Researcher: How does a binder grip a stretch of β-sheet where aromatic rings lie among charged side chains? That is the problem at this site on 3-hydroxyacyl-[acyl-carrier-protein] dehydratase from Paenibacillaceae.

The target is: MEIPVTSVLPHRYPFLLIDRVTEVEPGVWARGYKNVSINEWFFQGHFPDEPIMPGVFIAEAMGQLGAFAIHKPDQAPSVGMIASMKEIKFNKPVGPGDRLDLFYEVMSHKGPFVKGNAQASVNGETVAKVAEMIVFLKGAEGK

The starting nanobody is: QVQLQESGGGLVQPGGSLRLSCAASGTNLGSYENGWYRQAPGKERELVASINSNGRTRYAESVEGRFTISRDNVKNTLYLQMNSLKPEDTAMYYCRDIPRDSWGQGTQVTVSS

Computed backbone of the complex, before any changes:
Amino acid sequence: MEIPVTSVLPHRYPFLLIDRVTEVEPGVWARGYKNVSINEWFFQGHFPDEPIMPGVFIAEAMGQLGAFAIHKPDQAPSVGMIASMKEIKFNKPVGPGDRLDLFYEVMSHKGPFVKGNAQASVNGETVAKVAEMIVFLKGAEGK
Amino acid sequence: QVQLQESGGGLVQPGGSLRLSCAASGTNLGSYENGWYRQAPGKERELVASINSNGRTRYAESVEGRFTISRDNVKNTLYLQMNSLKPEDTAMYYCRDIPRDSWGQGTQVTVSS
């Protein structure tokens, strides 16, 4: 059963970067994806003659997926904001026609702060990693 | 790209033990959550055990206390020690690289008297 992304995320076009969440272990990890279309708005400027998905939007997509790893079914959704990221690497360019597969793993949850790691892949090859992402959950008290 | 090769399955009597191994290439098993799954005839694949980047382990209720997952980051190998085996543990056992949803070919475990 797929989870409707808009049931957890407040993000909407043009800043909703998750097409589907495919698997969730609540409180532990999530997998999902974004199809990268030739029609993406950011290709207009990045770059006019060479469409390349901006790395910062890949990182944002991983963060949005993180909400599904953090979310527990018996809790109201929280607004999550990325507070910090460490050891970000963009291994390969991502472009039109790629399916960006995403994974986020919760490493610890302390009060309103969640530490996690994430990676993105295309056709099974890693295209981006974040070794540590701190997400602040607005309005959350513990778990 | 990601290649996972399971070994160590076989036929064993109830109460016996087996140790499964999963050698990985094209991925670093120590970086993310990975695990063992199994599929008995006529049933869906189910999680048996997983281990995350910090070494935290999780187990299905049916195997807790009898099975132990571990990882050797130098050899890039995932293990499943299976003790006190029961006929209900009979299944094909699979190693999974969870982030990329990659699976090995599986190794058969058969527990029968």

Modeller: Every structure and binding effect here is a model prediction, not an experimental finding. Numbering runs sequentially along each chain, without an antibody scheme. Swaps are always in the binder, and each variant is compared with the running best, initially the starting design.

Researcher: Asn52 in CDR2 only grazes the target's Glu105 and Val106. Does N52M make the nanobody a weaker binder?

Modeller: Yes, it is predicted to be weaker. Methionine rests against Glu105, but binder Ser31 loses its backbone hydrogen bond to target Asn117. Accommodating it may disturb neighbouring CDR1.

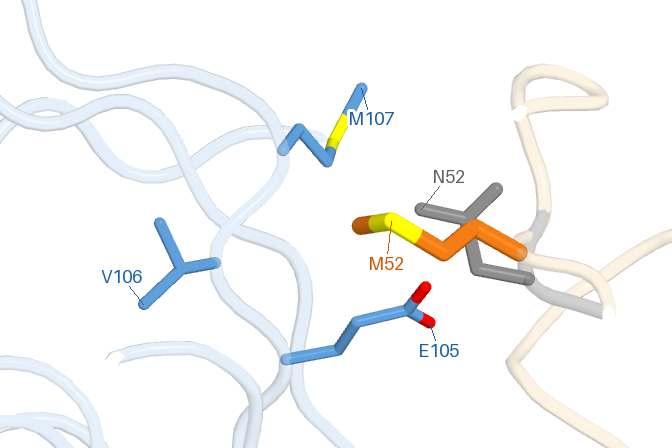
N52M is shown with the old side chain in gray, the new one in orange, and target Glu105, Val106 and Met107 in blue. Only one of the repeated predictions is pictured each time, with dashes for its possible hydrogen bonds; a bond that most other predictions lack is treated as absent in the text.

Researcher: Tyr32 in CDR1 lies against target Phe103, Asn117 and Gln119, while Asp101 in CDR3 forms a salt bridge with target Arg31. Does Y32H+D101H hurt binding?

Modeller: Yes, badly, by the prediction. No reliable pose emerges. A smaller ring and a lost negative charge could both matter, but their effects cannot be separated.

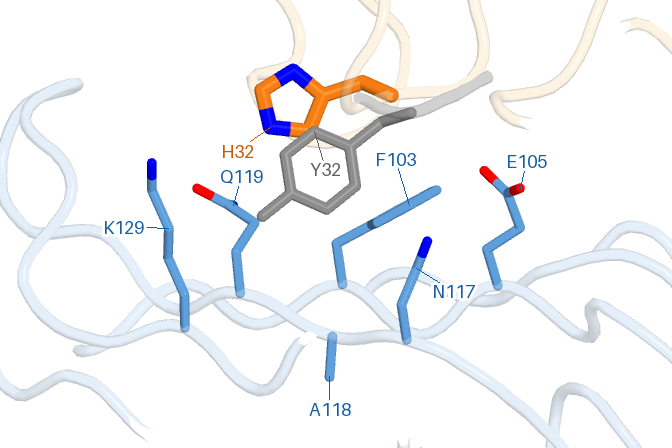
Y32H is laid onto the earlier design's pose, near target Phe103, Asn117 and Gln119.

Researcher: Glu33 in CDR1 touches target Trp29 and makes a backbone hydrogen bond to target Glu105, despite their like charges. Is E33D predicted to improve on the running best?

Modeller: No, it is a predicted step backward. Aspartate touches target Phe103, but the Trp29 contact and backbone bond go, and neighbouring contacts rearrange. Shortening the side chain seems to sacrifice fit without relieving the repulsion.

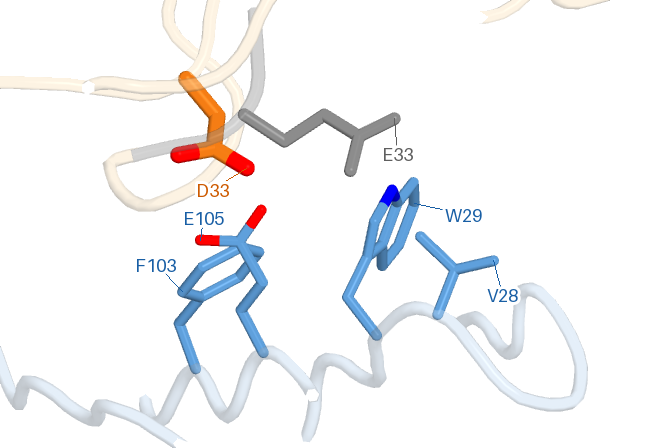
E33D is shown with target Trp29, Phe103 and Glu105.

Researcher: Y32F+R96Y changes the tyrosine on target Phe103 and also Arg96 in CDR3, which pairs with target Glu23. Say whether that hurts or helps.

Modeller: It is predicted to hurt greatly, and the binder cannot be placed with confidence. Tyrosine cannot replace arginine's salt bridge, a possible cause, though this pair alone cannot assign blame.

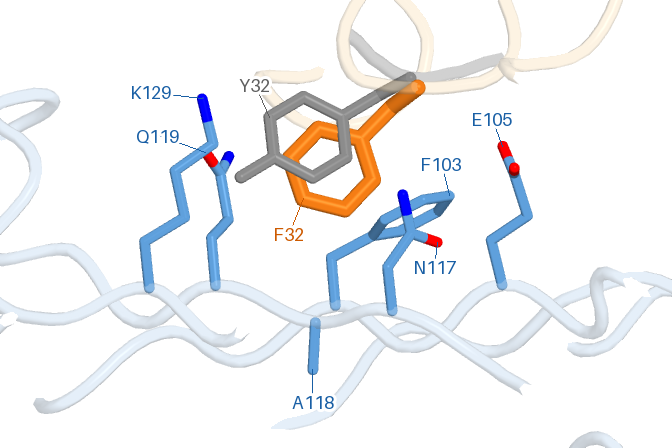
Y32F is shown with target Phe103, Asn117 and Gln119.

Researcher: Besides pairing with Glu23, binder Arg96 sits near the target's positive Arg31. Should I worry that R96K might wreck binding?

Modeller: Yes, binding is predicted to worsen sharply, with no dependable pose. Lysine keeps the charge, so arginine's reach or its flat, hydrogen-bonding guanidinium group probably matters.

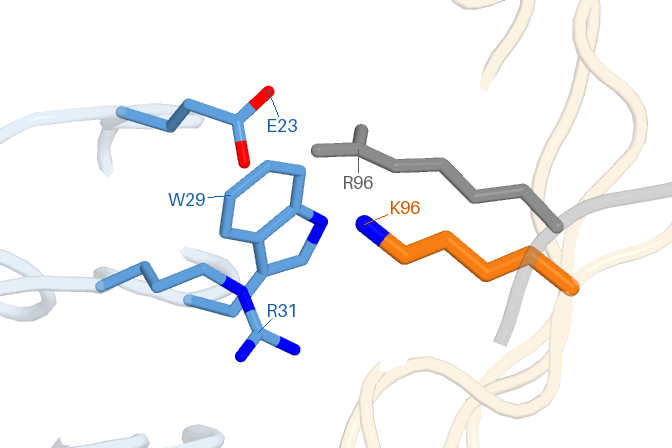
R96K is shown with target Glu23, Trp29 and Arg31.

Researcher: How would binding shift with Y32R+E33R, replacing the ring on target Phe103 and the acid beside target Glu105?

Modeller: It would likely weaken. Binder Arg33 gains a salt bridge to Glu105, but binder Ser53 loses its hydrogen bonds there. Arg32 bonds to target Gln119, yet gives up the ring's packing and approaches the target's positive Lys129. Those costs apparently outweigh the new charge pair.

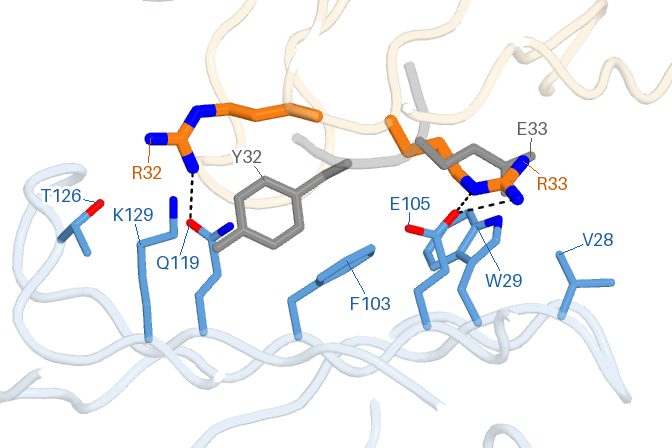
Y32R+E33R is shown with target Trp29, Glu105, Gln119 and Lys129.

Researcher: Pro99 in CDR3 nestles against target Phe103 and Gln119, with a backbone hydrogen bond to target Arg31. Does P99H make a weaker binder?

Modeller: Yes, far weaker in the prediction. Without a trustworthy pose, I can only suggest that proline's compact ring holds the loop in a useful shape.

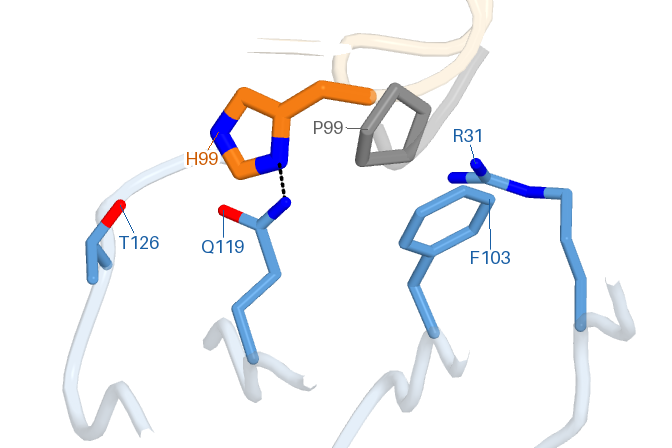
P99H is shown with target Arg31, Phe103 and Gln119.

Researcher: Y32F alone removes the hydroxyl from the ring lying on target Phe103, Asn117 and Gln119. Does it hurt binding?

Modeller: No, it is predicted to help, and this becomes the running best. Phenylalanine keeps those contacts and adds target Glu105 and Ala118, although binder Ser53 and Pro99 shed some contacts. The ring may settle better without a hydroxyl to accommodate. This also points to R96Y as the likely trouble in the earlier pair.

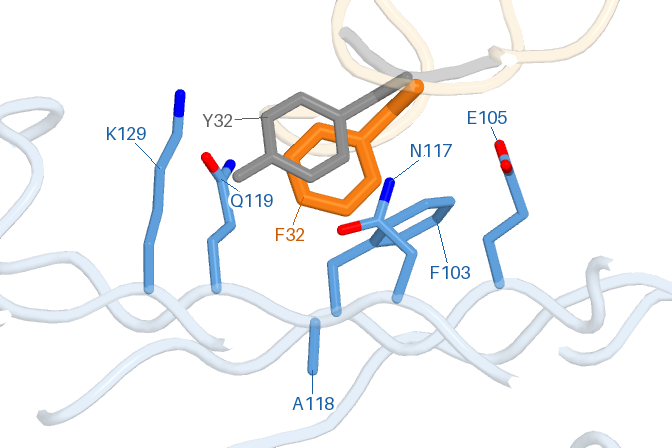
Y32F is shown with target Phe103, Glu105, Asn117, Ala118 and Gln119.

Researcher: Ile98 in CDR3 presses against target Trp29 and Phe103, with a backbone hydrogen bond to target Arg31. Would I98F be an improvement on the running best?

Modeller: No, the prediction is a large step backward. Those contacts persist, and binder Asn54 even gains a bond to the backbone of target Met107, so the contacts do not explain it. The larger ring may fit with strain.

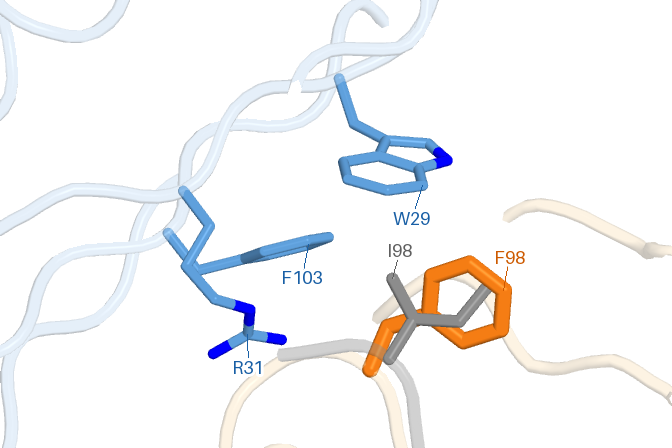
I98F is shown with target Trp29, Arg31 and Phe103.

Researcher: Ser53 in CDR2 hydrogen-bonds to target Glu105 through both backbone and side chain. Does S53G hurt or help?

Modeller: It hurts predicted binding. The backbone bond survives and binder Asn54 gains contact with target Met107, but the hydroxyl's bond is gone. That loss, perhaps with glycine's extra flexibility, is the likely cost.

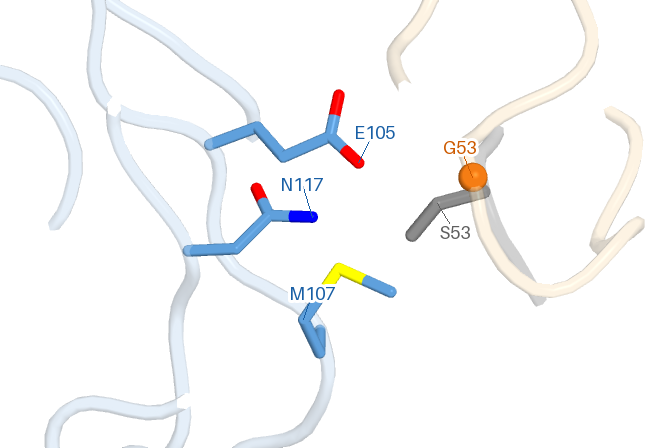
S53G is shown with target Glu105, Met107 and Asn117.

Researcher: Binder Glu33 still sits by target Trp29 and Glu105, while Arg100 in CDR3 hydrogen-bonds to target Gly124 and Thr126. Should I worry about E33I+R100S?

Modeller: No, it is expected to enhance binding, and both swaps join Y32F in the running best. Ile33 keeps the backbone bond and packs against target Trp29, Phe103 and Glu105, while Ser100 makes no lasting contact. Binder Pro99 regains its bond to target Arg31, and binder Arg58 loses its salt bridge to target Glu25. Trading a repelled acid for hydrophobic packing plausibly helps, but neither swap is tested alone.

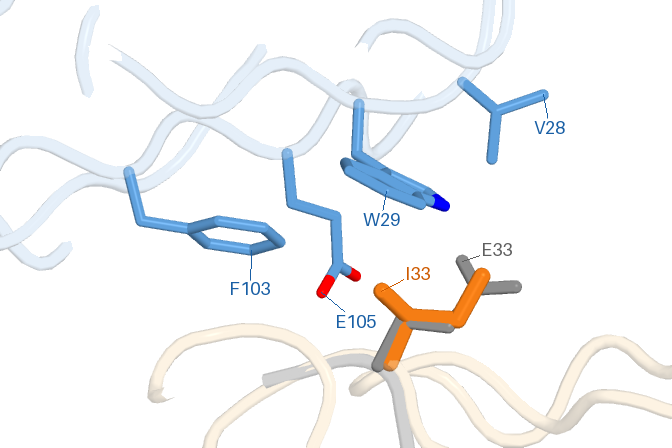
E33I is shown with target Trp29, Phe103 and Glu105.

Researcher: How would binding shift with S53D, which replaces the serine bonded to target Glu105?

Modeller: It would likely weaken a great deal. Aspartate reaches target Asn117 and Lys129, but loses the bonds to Glu105 and puts a negative charge beside it. CDR1 contacts shift too, suggesting that repulsion unsettles the fit.

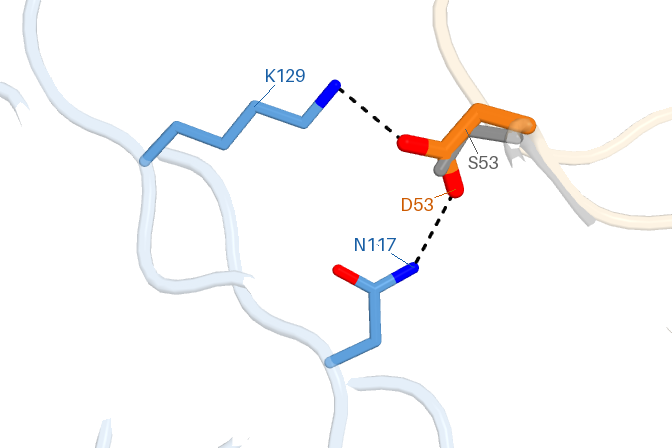
S53D is shown near target Asn117 and Lys129, with the old binder laid onto the new pose.

Researcher: S53D+I98T changes that same serine and the isoleucine against target Trp29 and Phe103. Is this a weaker binder?

Modeller: Yes, it is predicted to be much weaker, with no convincing pose. S53D is already very costly alone, so this says little about threonine.

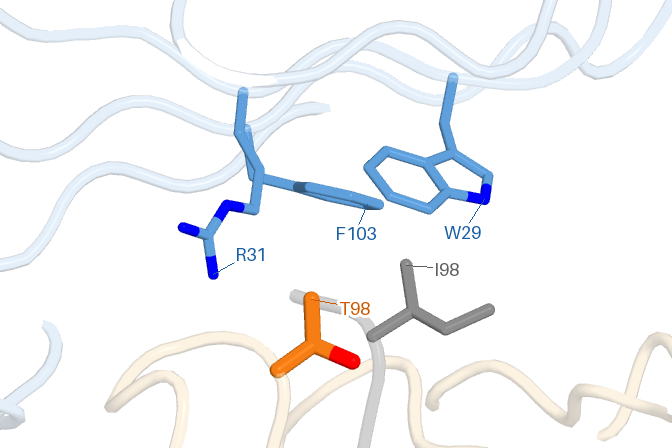
I98T is shown with target Trp29, Arg31 and Phe103.

Researcher: Ser31 in CDR1 has a backbone hydrogen bond to target Asn117 and also bonds to target Lys129. Does S31Y+I98V, which also trims the side chain on target Trp29 and Phe103, hurt binding?

Modeller: Yes, modelled binding suffers. Tyr31 keeps the backbone bond but loses Lys129, while Val98 retains isoleucine's partners. The missing bond, looser packing or both could be responsible.

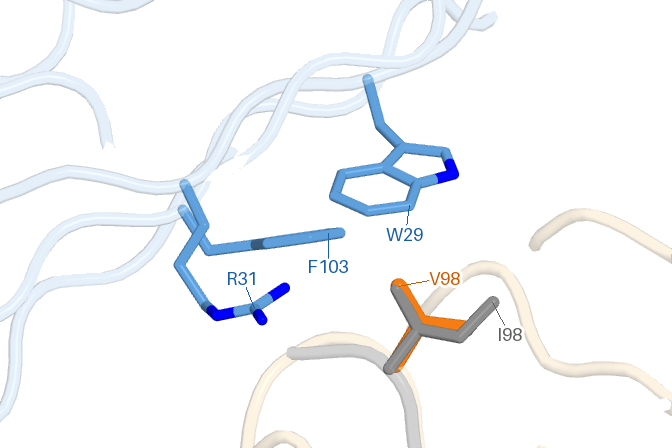
I98V is shown with target Trp29, Arg31 and Phe103.

Researcher: Binder Asn52 now brushes target Glu105, Val106 and Met107. Is N52R predicted to be an improvement?

Modeller: No, it is computed to be roughly equal, so the running best stands. Arginine touches target Val28 and bonds to the backbone of Val106. Binder Arg58 regains its salt bridge to target Glu25, while binder Phe32 loses contact with Glu105. The gains and losses may cancel.

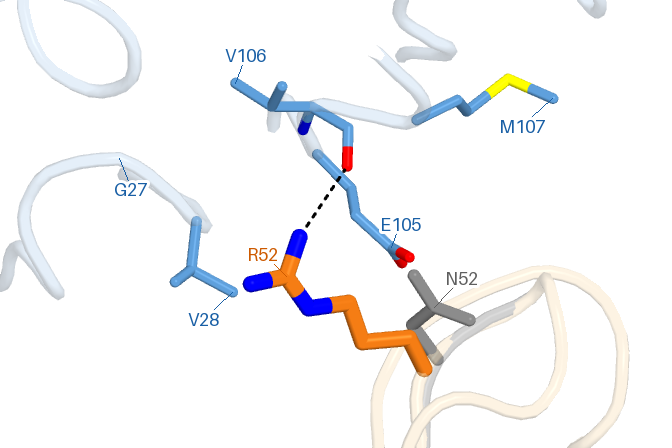
N52R is shown with target Val28, Glu105, Val106 and Met107.

Researcher: Binder Pro99 touches target Phe103 and bonds through its backbone to target Arg31. Say whether P99A hurts or helps.

Modeller: It is predicted to hurt severely. Alanine keeps those contacts, but binder Asp101 loses its salt bridge to Arg31, and binder Phe32 no longer touches target Glu105. As with histidine, the loop may be missing proline's rigidity.

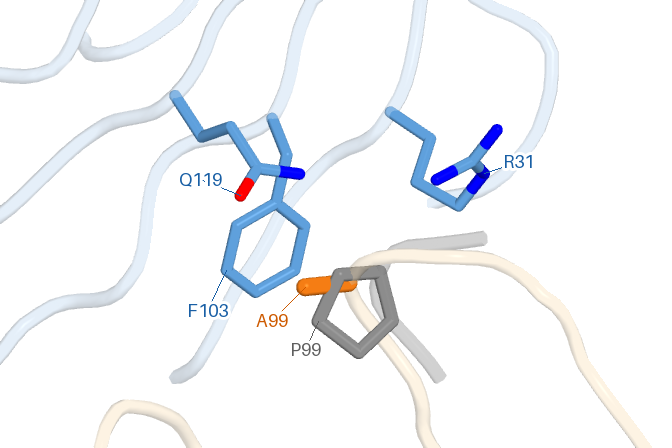
P99A is shown with target Arg31, Phe103 and Gln119.

Researcher: N52I+D101R replaces the asparagine skimming target Glu105 and the aspartate paired with target Arg31. Should I be worried?

Modeller: Yes, binding is predicted to worsen greatly. Ile52 packs against target Glu105 and Met107, while binder Ile33 loses its packing on Glu105. Arg101 faces the target's Arg31 and Arg99, turning attraction into repulsion. That is a plausible cause, though neither swap is isolated.

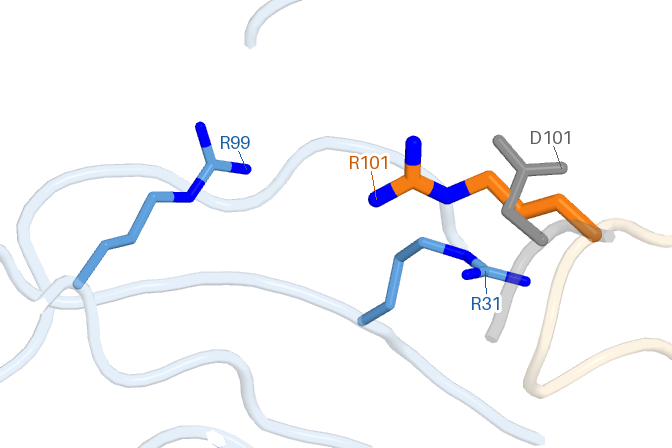
D101R is shown with target Arg31 and Arg99.

Researcher: How would binding shift with S53L+P99R, changing the serine bonded to target Glu105 and the proline against target Phe103?

Modeller: It would likely weaken drastically, and no credible pose emerges. Leucine lacks serine's hydroxyl and arginine lacks proline's constraint, so either could contribute.

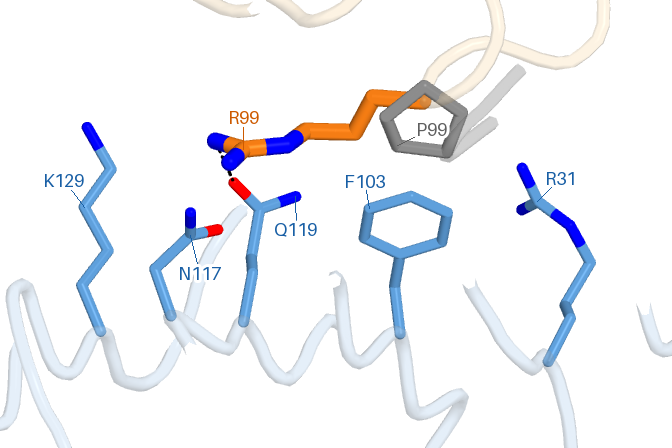
P99R is shown with target Arg31, Phe103 and Gln119.

Researcher: Which design is best overall?

Modeller: The one carrying Y32F+E33I+R100S, predicted to bind far better than the start, with a confidently modelled interface.

Its sequence is: QVQLQESGGGLVQPGGSLRLSCAASGTNLGSFINGWYRQAPGKERELVASINSNGRTRYAESVEGRFTISRDNVKNTLYLQMNSLKPEDTAMYYCRDIPSDSWGQGTQVTVSS

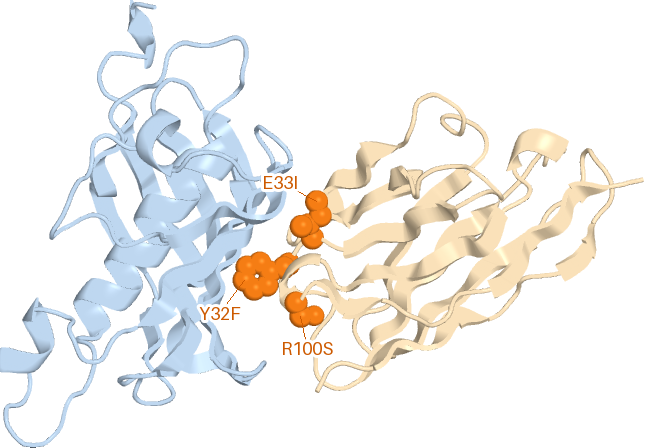
The whole final complex shows the target in pale blue, the binder in pale orange, and side chains that differ from the start as orange spheres.

Researcher: What does this target want from a binder?

Modeller: The predictions favor hydrophobic packing around target Trp29 and Phe103, supplied by binder Phe32, Ile33, Ile98 and Pro99, though the evidence for Ile33 comes paired with Ser100. Shape appears to matter: a plain aromatic ring at 32, a branched aliphatic side chain at 98, and proline at 99.

Around that patch, they favor matched polar partners: binder Ser53 with target Glu105, binder Arg96 with target Glu23, and probably binder Asp101 with target Arg31 and binder Ser31 with target Lys129. Binder position 100 need not touch the target, and 52 accepts arginine without benefit but fares worse with methionine.

They argue against aspartate near target Glu105, phenylalanine at binder position 98 and, less certainly, positive charge at 32 or 101. Even a conservative swap such as R96K can be very costly, and added contacts alone do not ensure better predicted binding.